# Editing a minibinder against an anthozoan NLR protein

This site posed a mixed chemical problem. A helix, a strand and their flanking loops placed leucines, which favor burial, beside aspartates and asparagines, which need water or hydrogen-bonding partners. A binder had to cover the oily groups without stranding the polar ones.

The target was NLR family CARD domain-containing protein 3 from Anthozoa, possibly a single domain of it. Every structure and binding verdict here came from computation, with no experimental measurement behind it.

Target sequence: MQYSLKDVNCKLTQLDLGDNKIGDQGAAHLSDALKDVNCKLTQLDLGDNKIGDQGAAHLSDALKDVNCKLTQLDLGLETLGVTRSRAAHLSDALKDVNCKLTQLNLRRNKIGRQGAAHLSDALKDVNCKLTQLNRHRNKIGRQGVAHLSDALKAVNGKLTQVNLCGNN

Starting 63-residue minibinder: EIEKYIKKFAKALTSKDPQKMLEELLRDLLSKLPTDSESSKDIKKALQALKNGKLISLKFKIN

A model of the two together, with the target as the first chain:
Amino acid sequence: MQYSLKDVNCKLTQLDLGDNKIGDQGAAHLSDALKDVNCKLTQLDLGDNKIGDQGAAHLSDALKDVNCKLTQLDLGLETLGVTRSRAAHLSDALKDVNCKLTQLNLRRNKIGRQGAAHLSDALKDVNCKLTQLNRHRNKIGRQGVAHLSDALKAVNGKLTQVNLCGNN
Amino acid sequence: EIEKYIKKFAKALTSKDPQKMLEELLRDLLSKLPTDSESSKDIKKALQALKNGKLISLKFKIN
């Protein structure tokens, strides 16, 4: 354990870059930083930034890294809406033992029925630590809701809470 | 233009002591924003919090 009495204490752990047109390359830069042992971010909001499949893949790789400390990730309102492949990348990360996410917001993404199925598989995985999943307005349909509900029932007494608000 | 700032942010996040790098980045960003914009107000508050060791959360927008 190391003390520093001289630190002016940059305590930045929460970064909100929503609505900035960051794109896949910006996501890649941030993903590389998240894998650095010095990066202290625990909460990252990248909502509405035109992050597509390649950006999601970069973020997935970061989430699997032992140095990544993220517990909360917001990718809501991604208007490019690559749904199935993005959900698959994030689902793979959620199954990784190194992934520390407890809260994932995919509000207003086009994850669809198959994206919901991928997330359901991840929720059943013993390594998945999610307690909150926001999927509001994702056009997942009744079958998608059923997939997620079944995954919640399959969690054997784990303290996993999934926020299902706002799905009609 | 946004990628330039994201690369600088990413570099600052990998530093053991990011404070000076964040101050430089925020001052540079502030110099390019309208003085009365909401983004300028947010960045001024972030700079003051950073200098006081109280910056926990940072939001900025370049649009």

The binder's first helix lay against the target helix around H29, while its C-terminal strand paired with target Q14 to D16. A script chose the edits, and each mutant was built from, and compared with, the best design so far.

1. The first mutant combined L to R at position 55 with K to R at position 61. Binder L55 had rested against target L12 and made backbone hydrogen bonds with K11 and L12, while binder K61 formed a salt bridge with target D19. Predicted affinity was lower, and both edits were dropped. Neither arginine kept a lasting contact. Losing a hydrophobic contact at one end of the strand and a charge pair at the other could each have contributed.

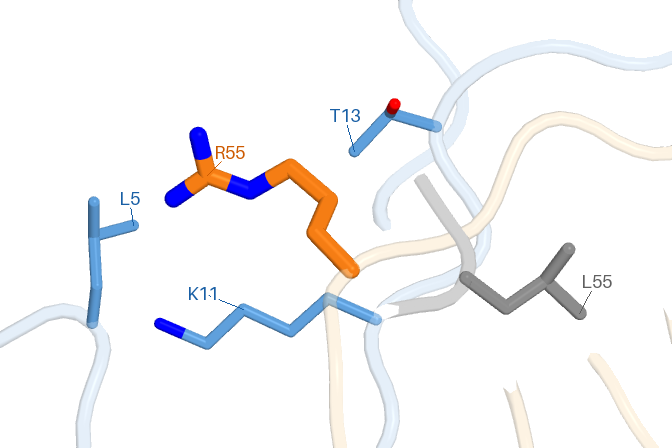
L to R at position 55 near target L5, K11 and T13, with the old binder laid onto the new pose, the old side chain gray, the new one orange and target residues blue. Here and below, any dashes link polar atoms that lie close in one sampled model; the discussion ignores those that don't recur across predictions.

2. Next came E to H at position 3 and L to R at position 58. Binder E3 had hydrogen-bonded to target H29, and binder L58 had nestled against target L12 and L15. The pair was predicted to weaken binding and was discarded. H3 traded target H29 for Q25, while R58 kept its backbone pairing but left both leucines. A charged group probably suited that oily patch poorly, though the lost hydrogen bond may also have mattered.

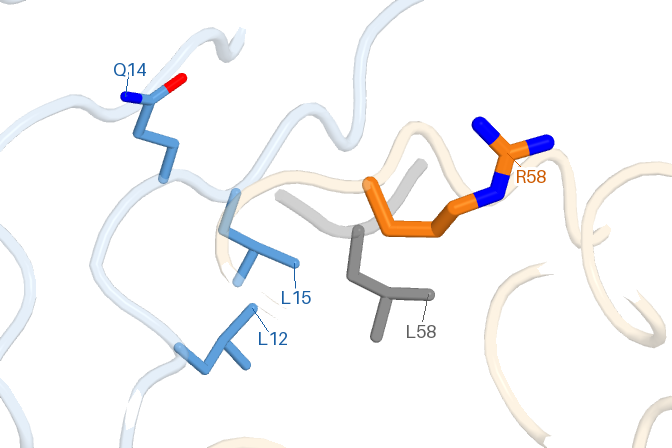
L to R at position 58, with target L12, Q14 and L15.

3. This mutant paired L to D at position 50 with L to M at position 58. Binder L50 had touched target C10, and binder L58 had covered target L12 and L15. The result was a predicted loss, so neither edit stayed. D50 made no lasting contact, and M58 reached L15 but no longer L12. Reduced hydrophobic contact was a plausible cause, but this mutant could not apportion it between the edits.

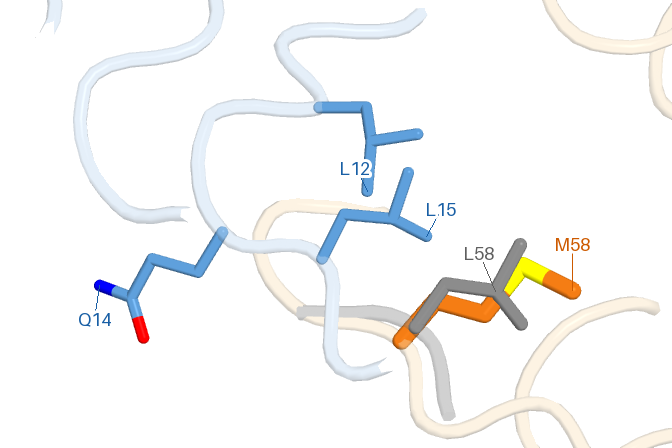
L to M at position 58, with target L12, Q14 and L15.

4. S to G at position 39 altered a residue in the binder's third helix that had no persistent contact with the target. Predicted affinity stayed about level, and the serine was kept. The glycine was equally uninvolved, consistent with a position outside the interface.

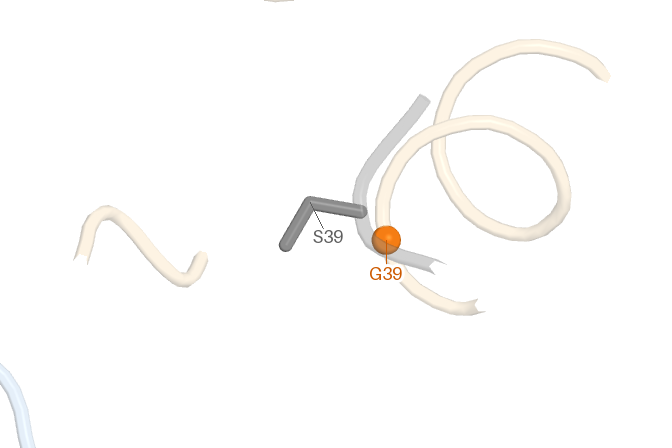
S to G at position 39, with no target residue close enough to draw.

5. I to M at position 56 changed a binder loop residue whose backbone hydrogen-bonded with target T13 and Q14. The edit was expected neither to help nor to hurt, and was left behind. Methionine preserved that pairing, which probably depended little on which of these side chains was attached.

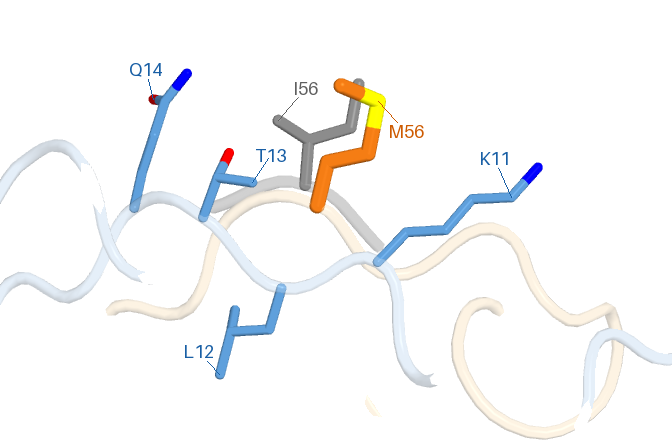
I to M at position 56, with target K11, L12, T13 and Q14.

6. Here the edits were A to T at position 10 and S to N at position 15. Binder A10 had sat against target H29, and binder S15 only grazed target N38. Predicted binding hardly moved, and neither was adopted. T10 extended to target L30 and A33, while N15 remained peripheral. Binder E3, I6 and L13 each lost some packing along the target helix, perhaps offsetting the threonine's added reach.

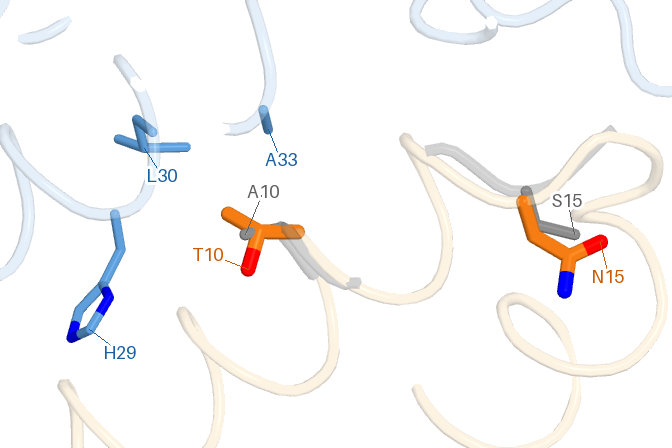
A to T at position 10 and S to N at position 15, with target H29, L30 and A33.

7. K to Y at position 59 replaced a binder strand residue that leaned on target D16. There was no clear predicted change, so the lysine stayed. Tyrosine leaned on the same aspartate, suggesting that this contact did not require a positive charge.

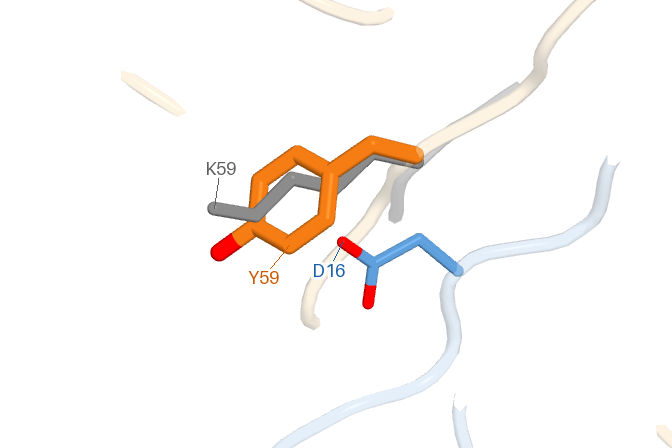
K to Y at position 59, beside target D16.

8. N to Q at position 63 lengthened the binder's last side chain. The asparagine had hydrogen-bonded to both the backbone and side chain of target D19. Predicted affinity was essentially unchanged, and the edit was not retained. Glutamine lost those bonds, so they probably contributed little, as is common at an exposed chain end.

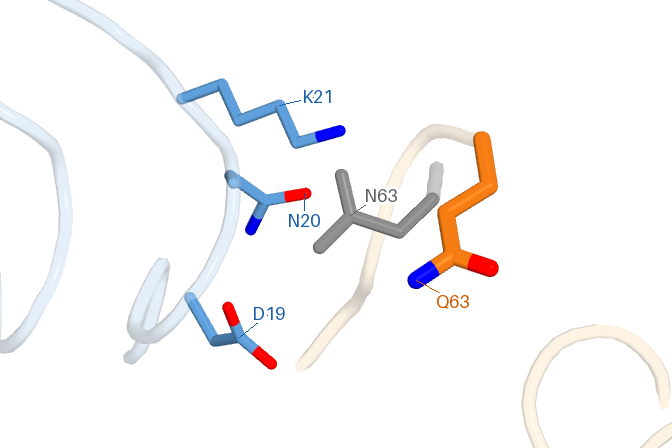
N to Q at position 63, with target D19, N20 and K21.

9. This mutant carried L to A at position 30 and F to I at position 60. Binder L30, in the second helix, had no lasting target contact. Binder F60 had touched target L17 and made backbone hydrogen bonds to D16 and N20. Predicted affinity rose, and this became the best design so far, with both edits carried forward. I60 kept the same contacts, A30 stayed out of the interface, and binder F9 lost touch with target L15. The contacts did not explain the gain, and neither edit was tested alone.

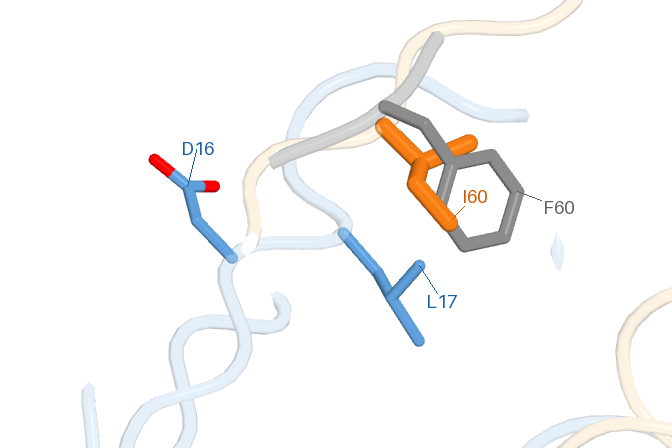
F to I at position 60, with target D16 and L17.

10. K to S at position 61 shortened a binder residue that had formed a salt bridge with target D19 and a hydrogen bond to its backbone. A large predicted loss followed, and the lysine was kept. Serine merely brushed target N20, and the binder settled into a different position, losing backbone bonds to target L12 and C39. The lysine's reach and charge probably helped hold the whole arrangement in place.

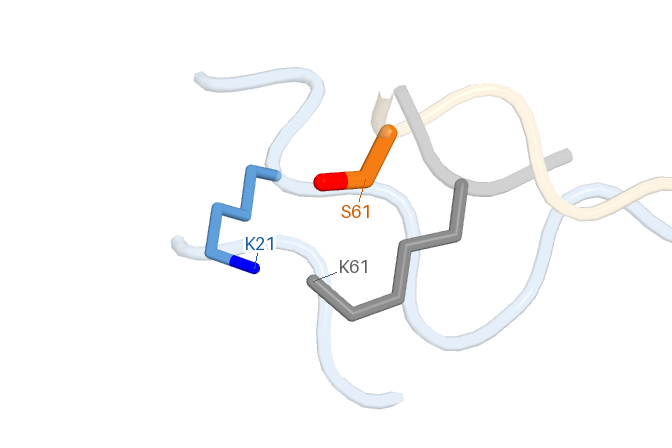
K to S at position 61 near target K21, with the old binder laid onto the new pose.

11. K to R at position 7 changed a residue in the binder's first helix that lay against target H29. Predicted binding was much the same, and the edit went no further. Arginine made the same contact, so either long, basic side chain seemed acceptable.

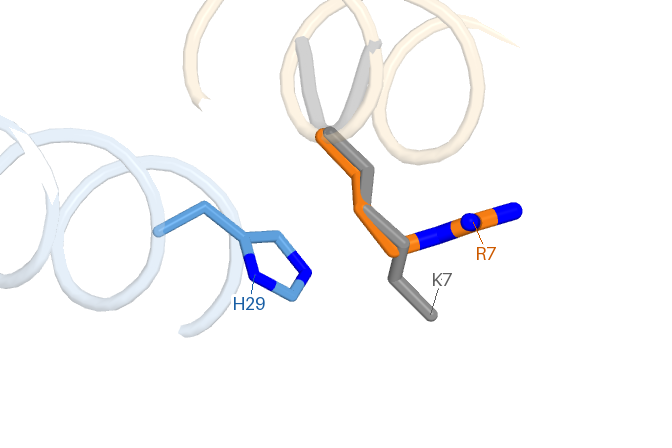
K to R at position 7, beside target H29.

12. I to N at position 62 put a polar group on a binder loop residue whose backbone hydrogen-bonded to target N20. Predicted affinity fell sharply, and the edit was rejected. Asparagine lost that bond and only skimmed target K21. The binder also moved, giving up contacts with target C10, L17 and C39. A hydrophobic side chain may have been needed to seat this loop, even though the original contact ran through the backbone.

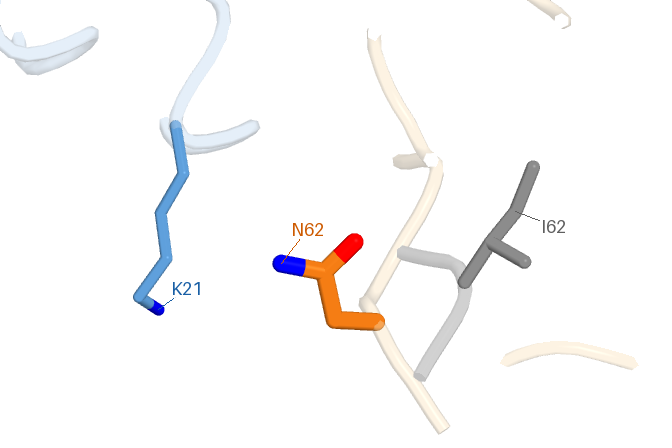
I to N at position 62 near target K21, with the old binder laid onto the new pose.

13. L to M at position 58 returned, this time alone. The binder's leucine had contacted target L12 and L15 and paired with the Q14 and D16 backbone. The predicted effect was negligible, and leucine stayed. Methionine preserved all of this, probably because it was similarly sized and nonpolar. That cast suspicion on the aspartate at position 50 in mutant 3, although the background design had since changed.

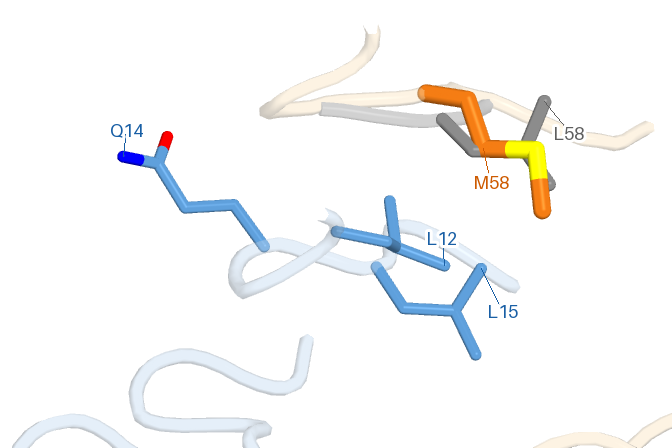
L to M at position 58, shown with target L12, Q14 and L15.

14. K to R at position 16 came with I to L at position 62. Binder K16 had scarcely reached target N38, and binder I62 had made its backbone bond to target N20. Predicted affinity held steady, and neither edit was kept. R16 remained marginal and L62 retained the bond, fitting the idea that position 62 accepted different hydrophobic side chains.

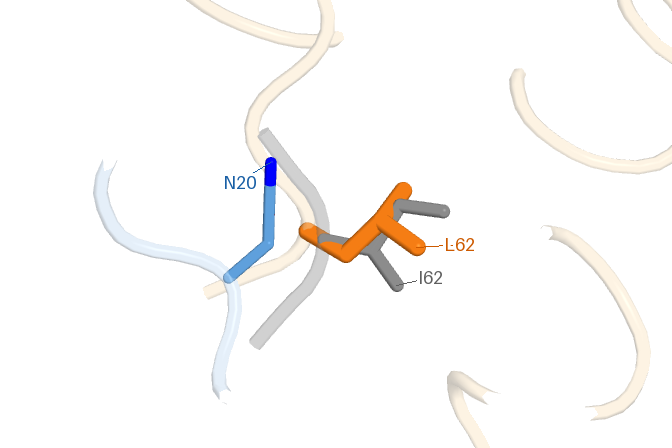
I to L at position 62, beside target N20.

15. I to F at position 62 introduced an aromatic ring where the binder's isoleucine had engaged target N20 only through its backbone. The edit was predicted to strengthen binding and was carried forward into a new best design so far. Phenylalanine kept the hydrogen bond and also lay against N20. Elsewhere, binder Q19 gained a bond to the target C10 backbone and binder I56 met target Q14, while binder I6 left target L17. The broad ring probably supplied surface contact that isoleucine and leucine had not.

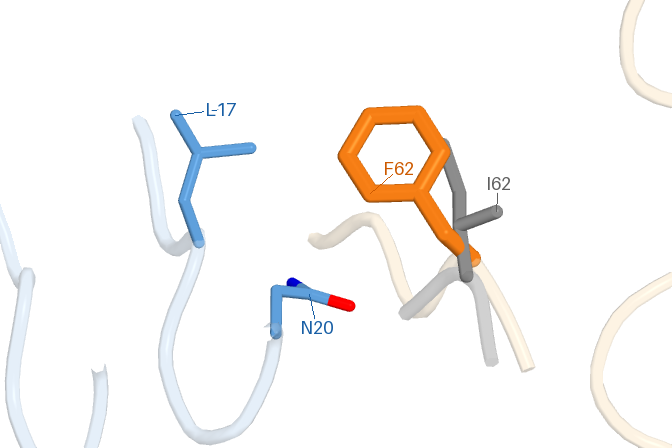
I to F at position 62, with target L17 and N20.

16. The next edits were T to A at position 14 and K to E at position 16. Binder T14 had touched target A33 and D36, with a backbone bond to N38, which binder K16 only grazed. Together they made little predicted difference and were set aside. A14 lost A33 but kept the rest, while E16 settled against target K6 and N38. Binder L13 lost its backbone bond with target C39, so gains and losses may have balanced.

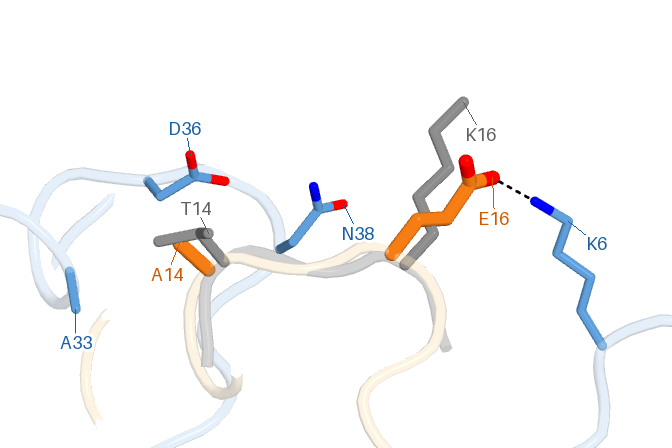
T to A at position 14 and K to E at position 16, with target K6, A33, D36 and N38.

17. T to W at position 14 was combined with K to H at position 61. Binder T14 had contacted target A33, D36 and N38, and binder K61 had held the salt bridge to target D19. Predicted affinity was far lower, and both were dropped. W14 added contact with target D32, while H61 hydrogen-bonded to D19 without a salt bridge. Losing the charge pair fitted the serine result, although the bulky tryptophan could also have been responsible.

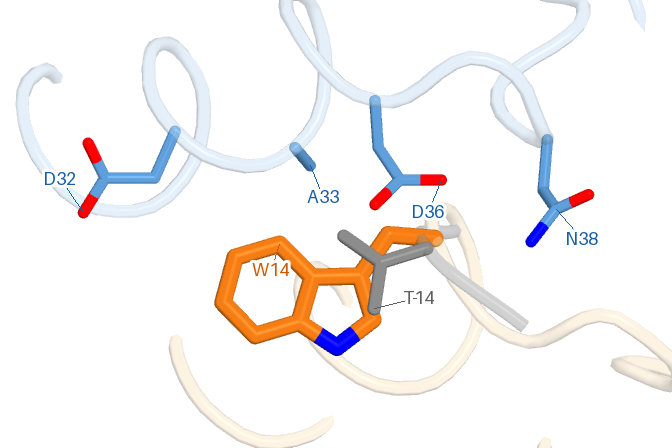
T to W at position 14, with target D32, A33, D36 and N38.

18. L to I at position 55 moved a branch in the binder side chain that rested on target L12, where the backbones also paired. This was expected to hurt binding, so leucine remained. Isoleucine lost both interactions and bonded to the target K11 backbone instead, while binder Q19 lost target V8 and C10. Leucine's particular shape seemed to matter, since neither isoleucine nor the earlier arginine kept hold of L12.

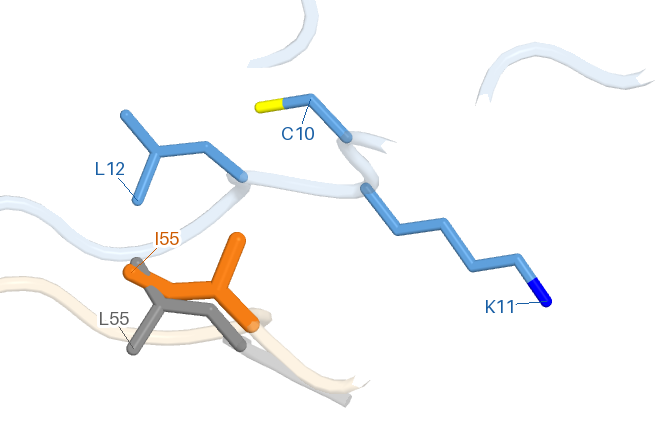
L to I at position 55, with target C10, K11 and L12.

19. T to L at position 14 accompanied K to R at position 61. Binder T14 had touched target A33, D36 and N38, and binder K61 had gripped target D19. The mutant showed a predicted loss and was not kept. L14 lost A33, while R61 abandoned D19 for a salt bridge with target D16 and backbone bonds to D16 and G18. Positive charge alone was apparently insufficient, as arginine also missed D19 in mutant 1, but both of those mutants carried a second edit.

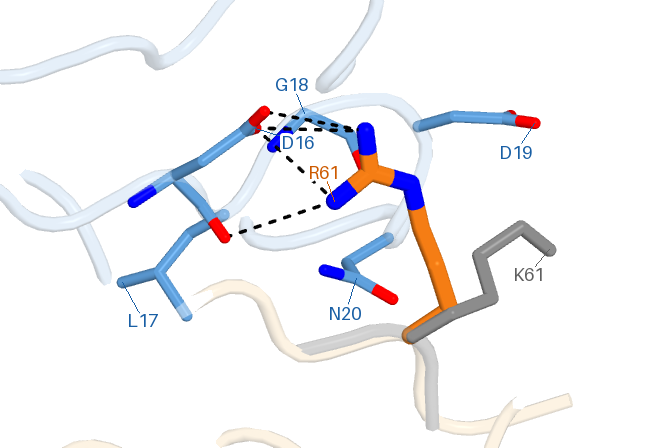
K to R at position 61, with target D16, L17, G18, D19 and N20.

The overall best was mutant 15, which carried L to A at position 30, F to I at position 60 and I to F at position 62. Its modelled interface was confident, and its predicted affinity was higher than the starting design's.

Final sequence: EIEKYIKKFAKALTSKDPQKMLEELLRDLASKLPTDSESSKDIKKALQALKNGKLISLKIKFN

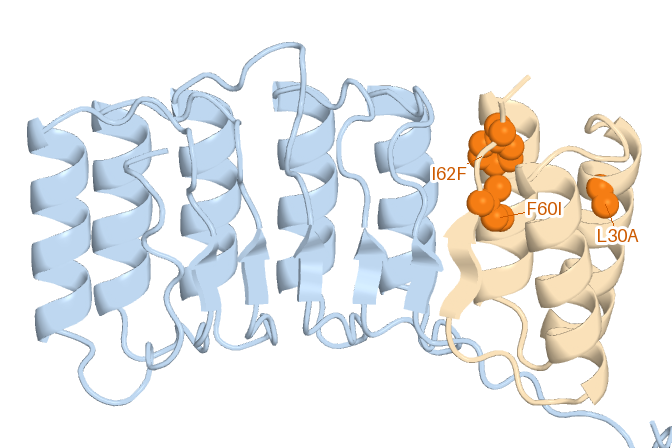
The final complex, with the target pale blue, the binder pale orange and the side chains that differ from the start as orange spheres.

For this target, the predictions favored a binder that paired its backbone with target L12 to D16 and held on at both ends of that stretch. At one end, they favored leucine at binder position 55, against target L12. At the other, they favored lysine at binder position 61, reaching target D19, and a hydrophobic residue at position 62, with phenylalanine against target N20 the best of those tried. In between, binder position 58 took leucine or methionine over target L12 and L15, and isoleucine at binder position 60 covered target L17, though its own benefit was never isolated.

Along the target helix, the favored design kept binder E3 bonded to target H29, with nonpolar I6, A10 and L13 and a small residue at position 14 completing that face. Binder positions 7, 39, 56, 59 and 63 tolerated the edits tried.

The predictions argued most strongly against serine at binder position 61 and asparagine at 62, and also against isoleucine at 55. With less certainty, because the edits came in pairs, they disfavored charged residues at 50, 55 and 58, histidine at 3, larger side chains at 14, and arginine or histidine in place of the lysine at 61.